The starting design is a 114-residue nanobody (VHH) that rests against a PadR family transcriptional regulator from Thermoprotei, using both its CDR loops and its framework. Every structure and binding outcome described here is a computational prediction, and none comes from an experiment.

Target sequence: MSRAYRRLVRKLTVEVLWLYVAKVIADSGPMRAYDIRKAIEARFGFRPRAMTVYTVVYRMVREGLLQPVRVGDSTVYSLTELGRRELEAALEYLKRVVLGLSSGSGGPSP

Starting nanobody: QVQLVETGGGLVQPGGSLRLSCTASGFTSSSKYGTWYRQAPGKQRELVAVISLSSGGTNYTDSVRGRFTISRDNTKNMVYLQMNSLKPEDTAVYYCNVSSSGSWGQGTQVTVSS

Modelled complex:
């Protein structure tokens, strides 16, 4: 695979890791940071470094996208209302990008 | 694949009580947390309560603390929400989730109205 293609993969996975963090929490409920990393690997087939996941989770909490919730001796992370809205907006944006890049190539057809 | 069924909703007067039940088929040993969420019309789904399925530790959103109690029965694969002292602002569709599920059930409507 070309360097350009490998860069695309990195930019759409590790460089936007917050998207995958938000998605696994949105679908599975509150999770410990360790469990977030495992869920991303299991569902999306790439394995972010643990430190990267913790850094991203910390930033998402500071930005108001996640909230920490103490449960027993553990901390789990839940999406805030803002986090849910931002995830939805990001997915809609990505749909438009893919549509724009995929369209217009076939002349008058169908 | 985990299927989630919420039951126990209904219409109650302010100050009333309801007990919600969550049945999840396909609980696994990796399921770690049971949760209740709610969604009022025009709003995003919000966390209401969470319980550790292993330790029994709990937490609640501030607006329900002291009024709602989350519990579990691991032998029946059930998660419950006892809702006391209900207020009109508790009106919403209530959803349960068990971690590692990939989907949401239809929810159960709770309406608190005089």

Residues are numbered sequentially along each chain, not by an antibody scheme. The nanobody's Y33, V50 and N59 lie against a patch of valines on the target's strands: V69, V71 and V76. Its T35 meets P30 in a target loop, while its K32 forms a salt bridge with target D35 but also sits near the like-charged R32. From the framework, Q44 leans on the target helix carrying E81, R84 and R85, the backbone of R45 hydrogen-bonds to R84, and W104 bonds to the backbone of target A26.

Each trial mutates the working design, meaning the best nanobody so far, and is judged against it.

## Trial 1: Y33H

Y33, in CDR1, rests on target V71 and V76. Is predicted binding impaired by Y33H?

Result: Yes, severely. Histidine keeps the V76 contact but loses V71, and two framework contacts with target R84 and R85 also go. The smaller, more polar ring probably covers the valines less well.

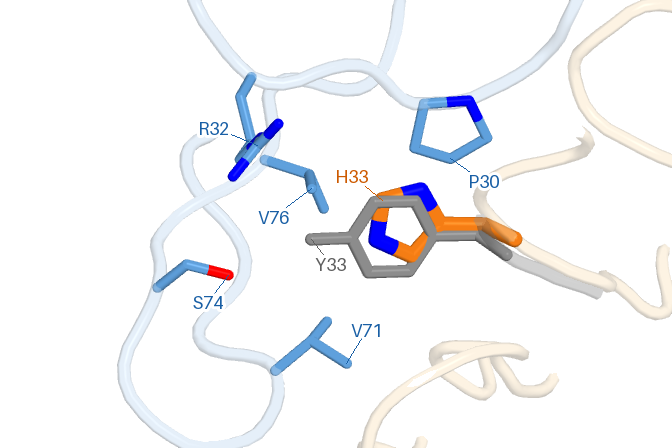
Y33H, with the old side chain in gray, the new one in orange, and target residues including V71 and V76 in blue. Each close-up shows one of several predicted models, with close polar atoms joined by dashes; the description keeps to bonds found in a majority of the models.

## Trial 2: V50W and V98Y

V50, in CDR2, sits against target V71, while V98, in CDR3, has no lasting target contact. What do V50W and V98Y together mean for binding?

Result: Greatly reduced predicted binding. The variant cannot be placed reliably on the target. Tryptophan may be too bulky beside V71, but either mutation could be responsible.

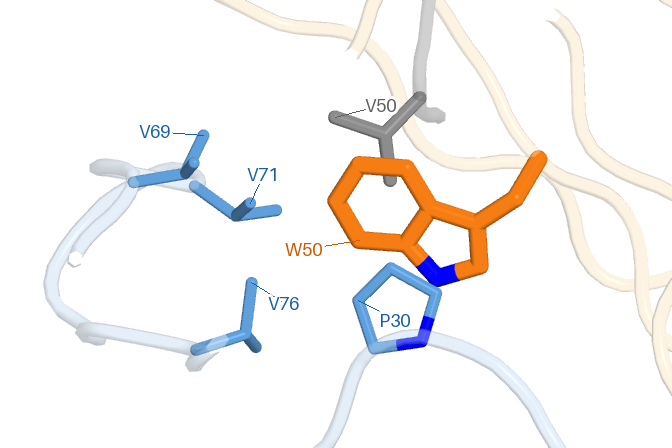
V50W beside target P30, V69, V71 and V76.

## Trial 3: Y33K and S100N

Y33K replaces the ring lying on target V71 and V76, and S100N changes a CDR3 serine that grazes target S28. Is the pair enhancing, neutral or detrimental?

Result: Strongly detrimental to predicted affinity. No dependable binding arrangement emerges. A charged lysine seems a poor partner for valines, though its effect cannot be separated from that of S100N.

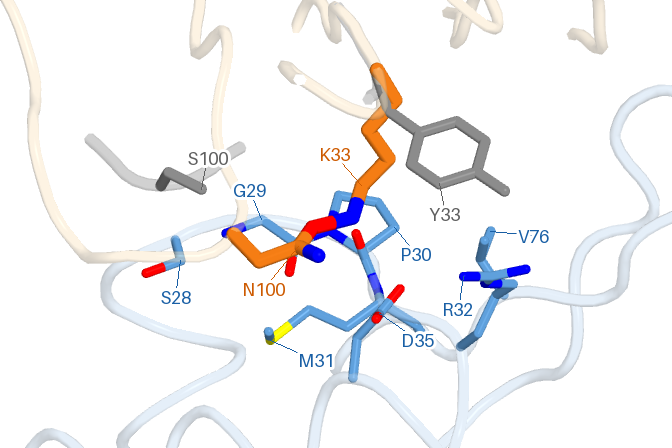
Y33K and S100N overlaid on the working design's pose, near target S28, P30, D35 and V76.

## Trial 4: S103I

S103, in CDR3, only brushes target D27. Is it true that S103I would impair recognition?

Result: Not true; predicted recognition stays about level. Isoleucine finds no consistent partner on the target, which suggests that this side chain contributes little. The working design keeps serine.

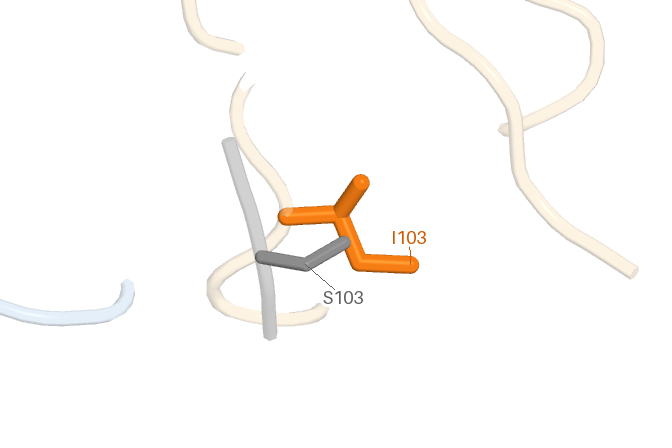
S103I, with no target residue near enough to be drawn.

## Trial 5: Y33G and N97Y

Y33G removes the side chain covering target V71 and V76. N97Y enlarges a CDR3 residue that skims target D27, S28 and G29. How does affinity respond?

Result: Predicted affinity falls sharply. The nanobody's position becomes too uncertain to assign contacts. Lost packing at 33 and crowding at 97 are both plausible causes.

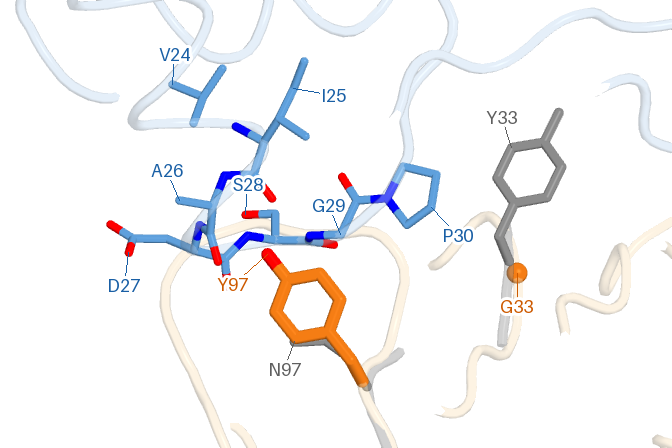
Y33G and N97Y overlaid on the working design's pose, beside target residues V24 through P30.

## Trial 6: N59Y and N97I

N59, in CDR2, touches target V69 and hydrogen-bonds to the backbone of R70, while N97 lightly meets target D27 through G29. Do N59Y and N97I impair binding?

Result: Not at all; predicted binding is enhanced, and both mutations enter the working design. Y59 stays against V69 without the hydrogen bond, I97 settles onto target S28, and the nanobody's K32 now packs against target D35. Added nonpolar surface may outweigh the lost bond, though neither mutation can take the credit alone.

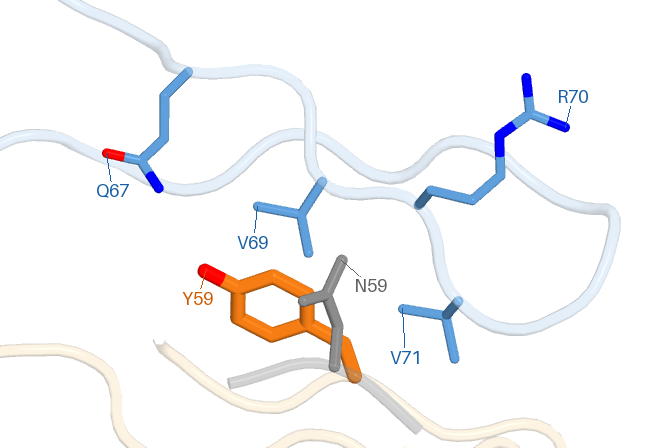
N59Y beside target Q67, V69, R70 and V71.

## Trial 7: T35F and T58R

T35, in CDR1, rests on target P30, and T58, in CDR2, just reaches target R70, V71 and G72. What is the binding consequence of T35F with T58R?

Result: Much weaker predicted binding. Both positions keep their contacts, but I97 comes off target S28, and K32 approaches the like-charged target K38. The bulky phenylalanine may shift the nanobody, or the arginine may be unwelcome near R70.

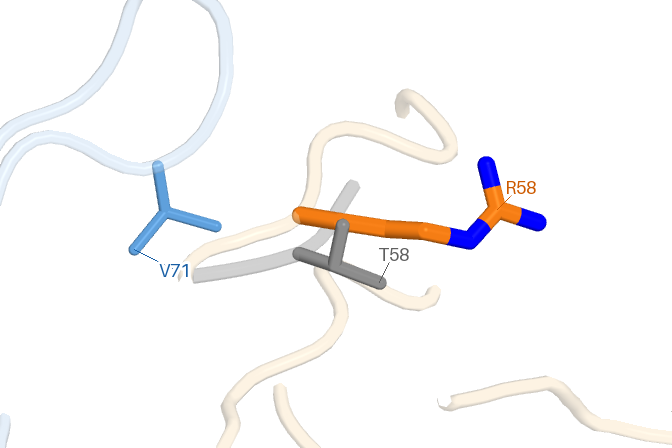
T58R with target V71.

## Trial 8: Y33R

In the working design, Y33 now lies against target R32 as well as V71 and V76. Does Y33R count as enhancing, neutral or detrimental?

Result: Detrimental to modelled affinity. Arginine retains only V76, and the nanobody's K32 no longer packs against target D35. A flexible, charged chain probably substitutes poorly for a broad ring, especially beside a target arginine.

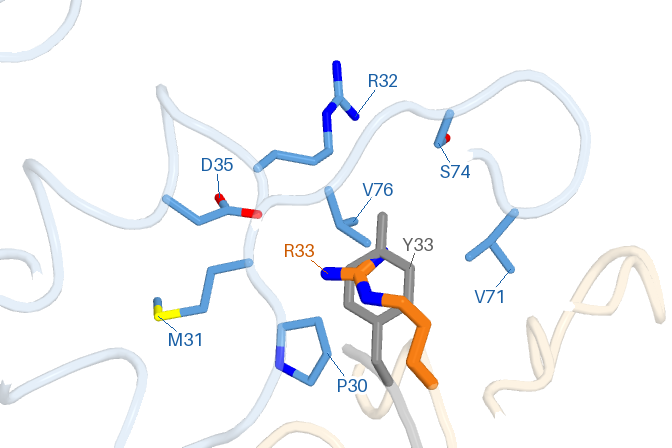
Y33R among target R32, D35, V71 and V76.

## Trial 9: Y33G

Y33G, now on its own, strips away the ring that touches target R32, V71 and V76. Is it true that recognition would suffer?

Result: True; predicted recognition is badly impaired. Glycine holds no stable contact, and neighboring K32 loses its salt bridge and packing with target D35. The tyrosine seems to help seat this part of CDR1.

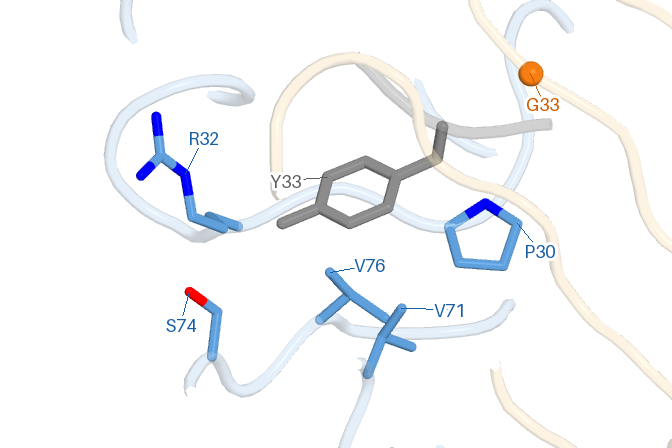
Y33G facing target P30, R32, V71 and V76.

## Trial 10: S99N

S99, in CDR3, makes only glancing contact with target D27 and S28. What does S99N do to affinity?

Result: Predicted affinity increases, and S99N is carried forward. The asparagine side chain hydrogen-bonds to the backbone of target S28 and P30, and its own backbone pairs with that of S28. The amide probably reaches groups that serine is too short to engage. The gain comes even though K32 loses its salt bridge and packing with target D35.

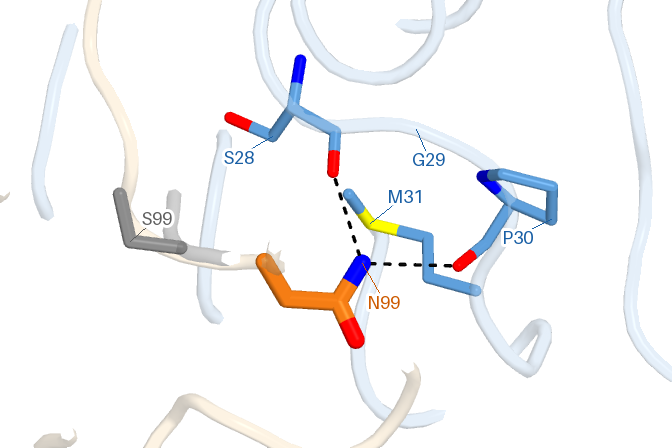
S99N beside target S28 through M31, with the previous nanobody overlaid on the new pose.

## Trial 11: Y33A

Y33A trims the side chain on target V71 and V76 to a methyl group. Is modelled binding impaired?

Result: Yes, heavily. Alanine leaves both valines and merely grazes target P30. The new CDR3 hydrogen bonds apparently cannot make up for the missing ring.

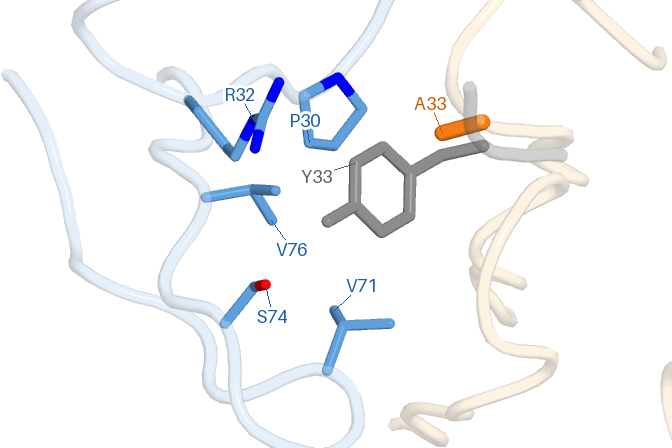
Y33A opposite target P30, V71 and V76.

## Trial 12: I97F

I97 sits against target S28, and I97F swaps its branched chain for a ring. What follows for binding?

Result: Greatly reduced predicted binding. Phenylalanine spreads across target D27, S28 and G29, and K32 regains its salt bridge. However, target P30 loses both its packing with T35 and its hydrogen bond from N99. The ring may wedge the nanobody away from contacts that matter more.

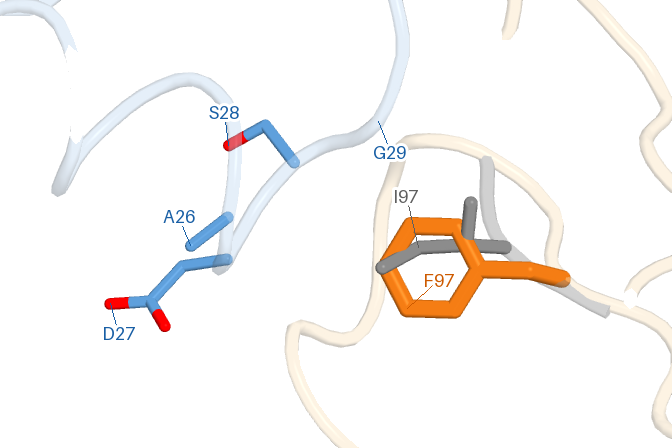
I97F against target A26 through G29.

## Trial 13: Y59W

Y59 leans on target V69. Is Y59W enhancing, neutral or detrimental?

Result: About neutral for predicted affinity, so tyrosine stays. Tryptophan also lies on V69, and K32 recovers its packing with target D35. Either ring appears large enough to cover the valine.

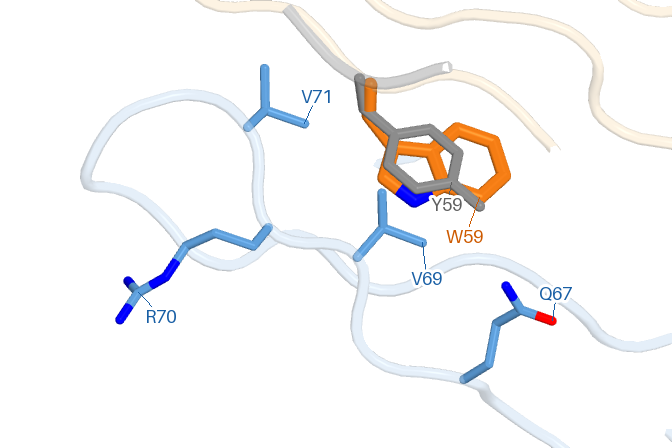
Y59W alongside target Q67, V69, R70 and V71.

## Trial 14: I51W and S100Y

I51, in CDR2, scarcely reaches target V71, and S100 now has no regular target contact. Is it true that I51W with S100Y would impair recognition?

Result: True; computed recognition is impaired. W51 still only skims V71, while Y100 gains a contact with target A39 and the K32 salt bridge returns. These contacts do not explain the decline.

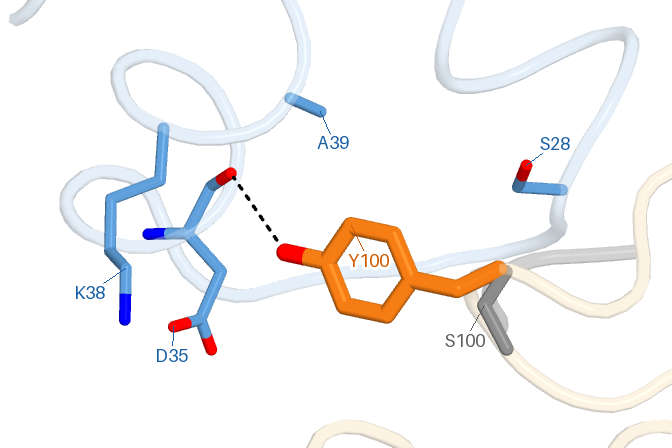
S100Y near target S28, D35, K38 and A39.

## Trial 15: N99M

N99 hydrogen-bonds to the target backbone at S28 and P30. How does N99M affect affinity?

Result: Predicted affinity decreases. Methionine lies against target M31 and D35, but the hydrogen bonds are gone. Its side chain cannot bond as an amide does, and the new packing seems insufficient compensation.

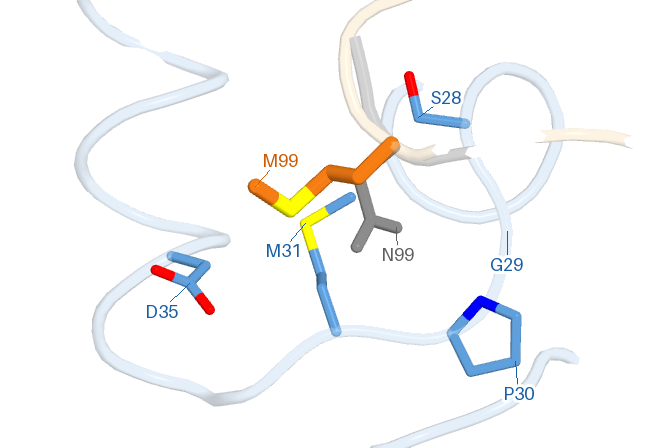
N99M beside target S28, P30, M31 and D35.

## Trial 16: T35V and G57Y

T35 touches target P30, while G57, in CDR2, brushes target V71 and G72. Is predicted binding impaired by T35V and G57Y?

Result: Yes, it is. Valine keeps the P30 contact and tyrosine packs against V71 and G72, but the N99 side chain loses its hydrogen bond to target S28. That loss may outweigh the added packing, and either mutation could cause it.

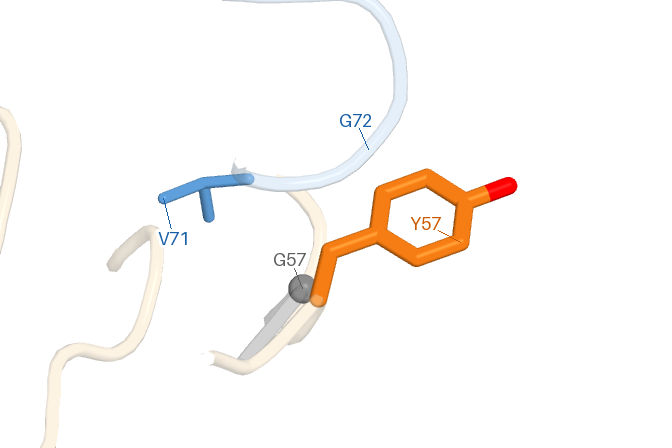
G57Y next to target V71 and G72.

## Trial 17: Y59E

Y59E replaces the aromatic ring on target V69 with an acidic side chain. What does that mean for binding?

Result: Far weaker predicted binding. Glutamate still touches V69, so the likely difference is chemical: a carboxylate is costly to shield from water and offers a valine much less nonpolar surface than tyrosine or tryptophan does.

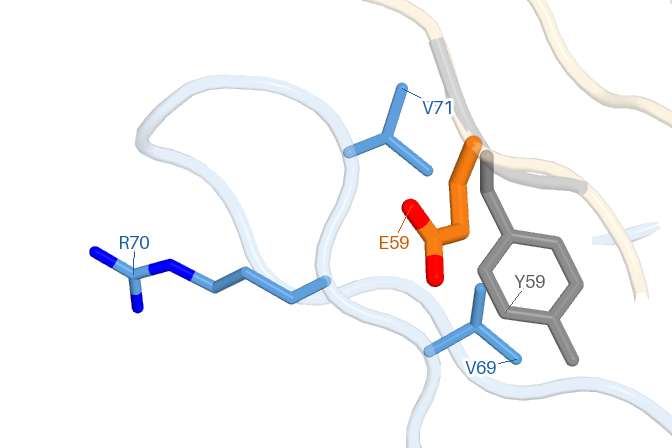
Y59E with target V69, R70 and V71.

## Trial 18: Y33G and N99Q

Y33G takes the ring off target V71 and V76, and N99Q lengthens the side chain bonded to target S28 and P30. Is the combination enhancing, neutral or detrimental?

Result: Strongly detrimental to computed affinity. G33 has no persistent contact, and Q99 just grazes S28 without the hydrogen bonds. Glutamine may be too long, but Y33G is already very damaging alone, so the cost of N99Q is unclear.

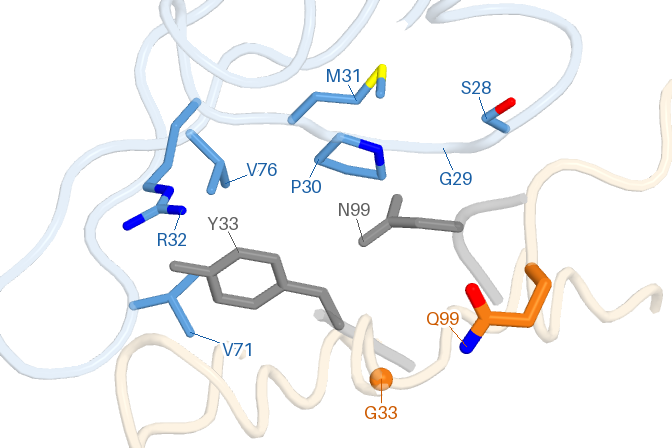
N99Q and Y33G with target S28, P30, V71 and V76.

## Trial 19: G102N

G102, in CDR3, makes faint contact with target D27. What is the effect of G102N on affinity?

Result: Predicted affinity increases, and G102N joins the working design. Asparagine forms a hydrogen bond to target S28. Adding a polar side chain where there was none probably reinforces the hold that I97 and N99 have on the same target residue.

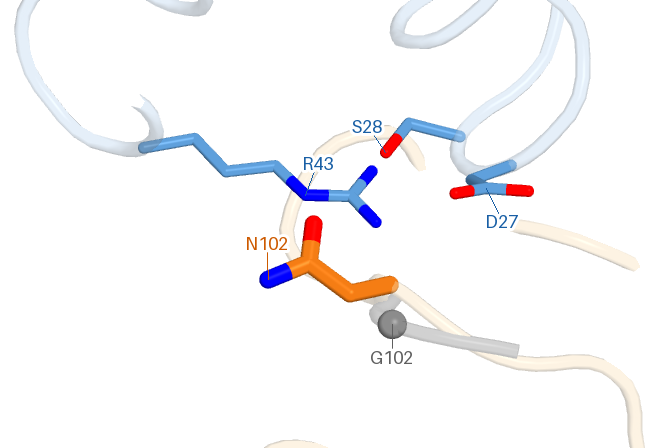
G102N near target D27, S28 and R43.

## The final design

The best design carries N59Y, N97I, S99N and G102N. It is predicted to bind far better than the starting nanobody, and its interface is modelled with confidence.

Final nanobody: QVQLVETGGGLVQPGGSLRLSCTASGFTSSSKYGTWYRQAPGKQRELVAVISLSSGGTYYTDSVRGRFTISRDNTKNMVYLQMNSLKPEDTAVYYCIVNSSNSWGQGTQVTVSS

CDR3 now gathers around target S28, with I97 packed against it and D27, and with hydrogen bonds from N99, N102 and the backbone of S101. The nanobody's T35 and Y37 meet target P30. Y33 covers target R32, V71 and V76, with V50 on V71 and Y59 on V69. Framework residues Q44 and W104 keep their contacts with target E81 and A26, respectively.

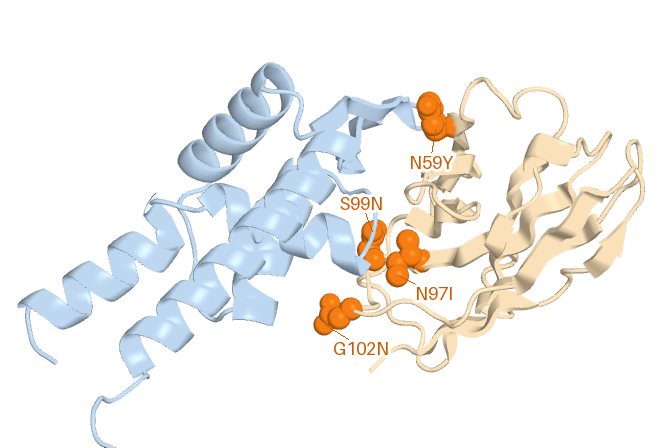
The whole final complex, with the target in pale blue, the nanobody in pale orange, and side chains that differ from the start as orange spheres.

## What this target wants

On the target's strands, the predictions favor aromatic cover for the valines. Tyrosine at nanobody position 33 outperforms histidine, arginine, alanine and glycine. Position 59 accepts tyrosine or tryptophan, but fares badly with glutamate.

Around target S28 and P30, they favor compact side chains that hydrogen-bond, namely asparagine at 99 and 102. Isoleucine suits position 97 much better than phenylalanine, although its gain over asparagine is only seen together with N59Y.

The predictions argue against placing charge on the valines, or adding bulk at the expense of contacts with S28 and P30. They also give little reason to chase the salt bridge between nanobody K32 and target D35, which the best design lacks. What they reward is keeping the rings at 33 and 59 while CDR3 adds well-placed hydrogen bonds.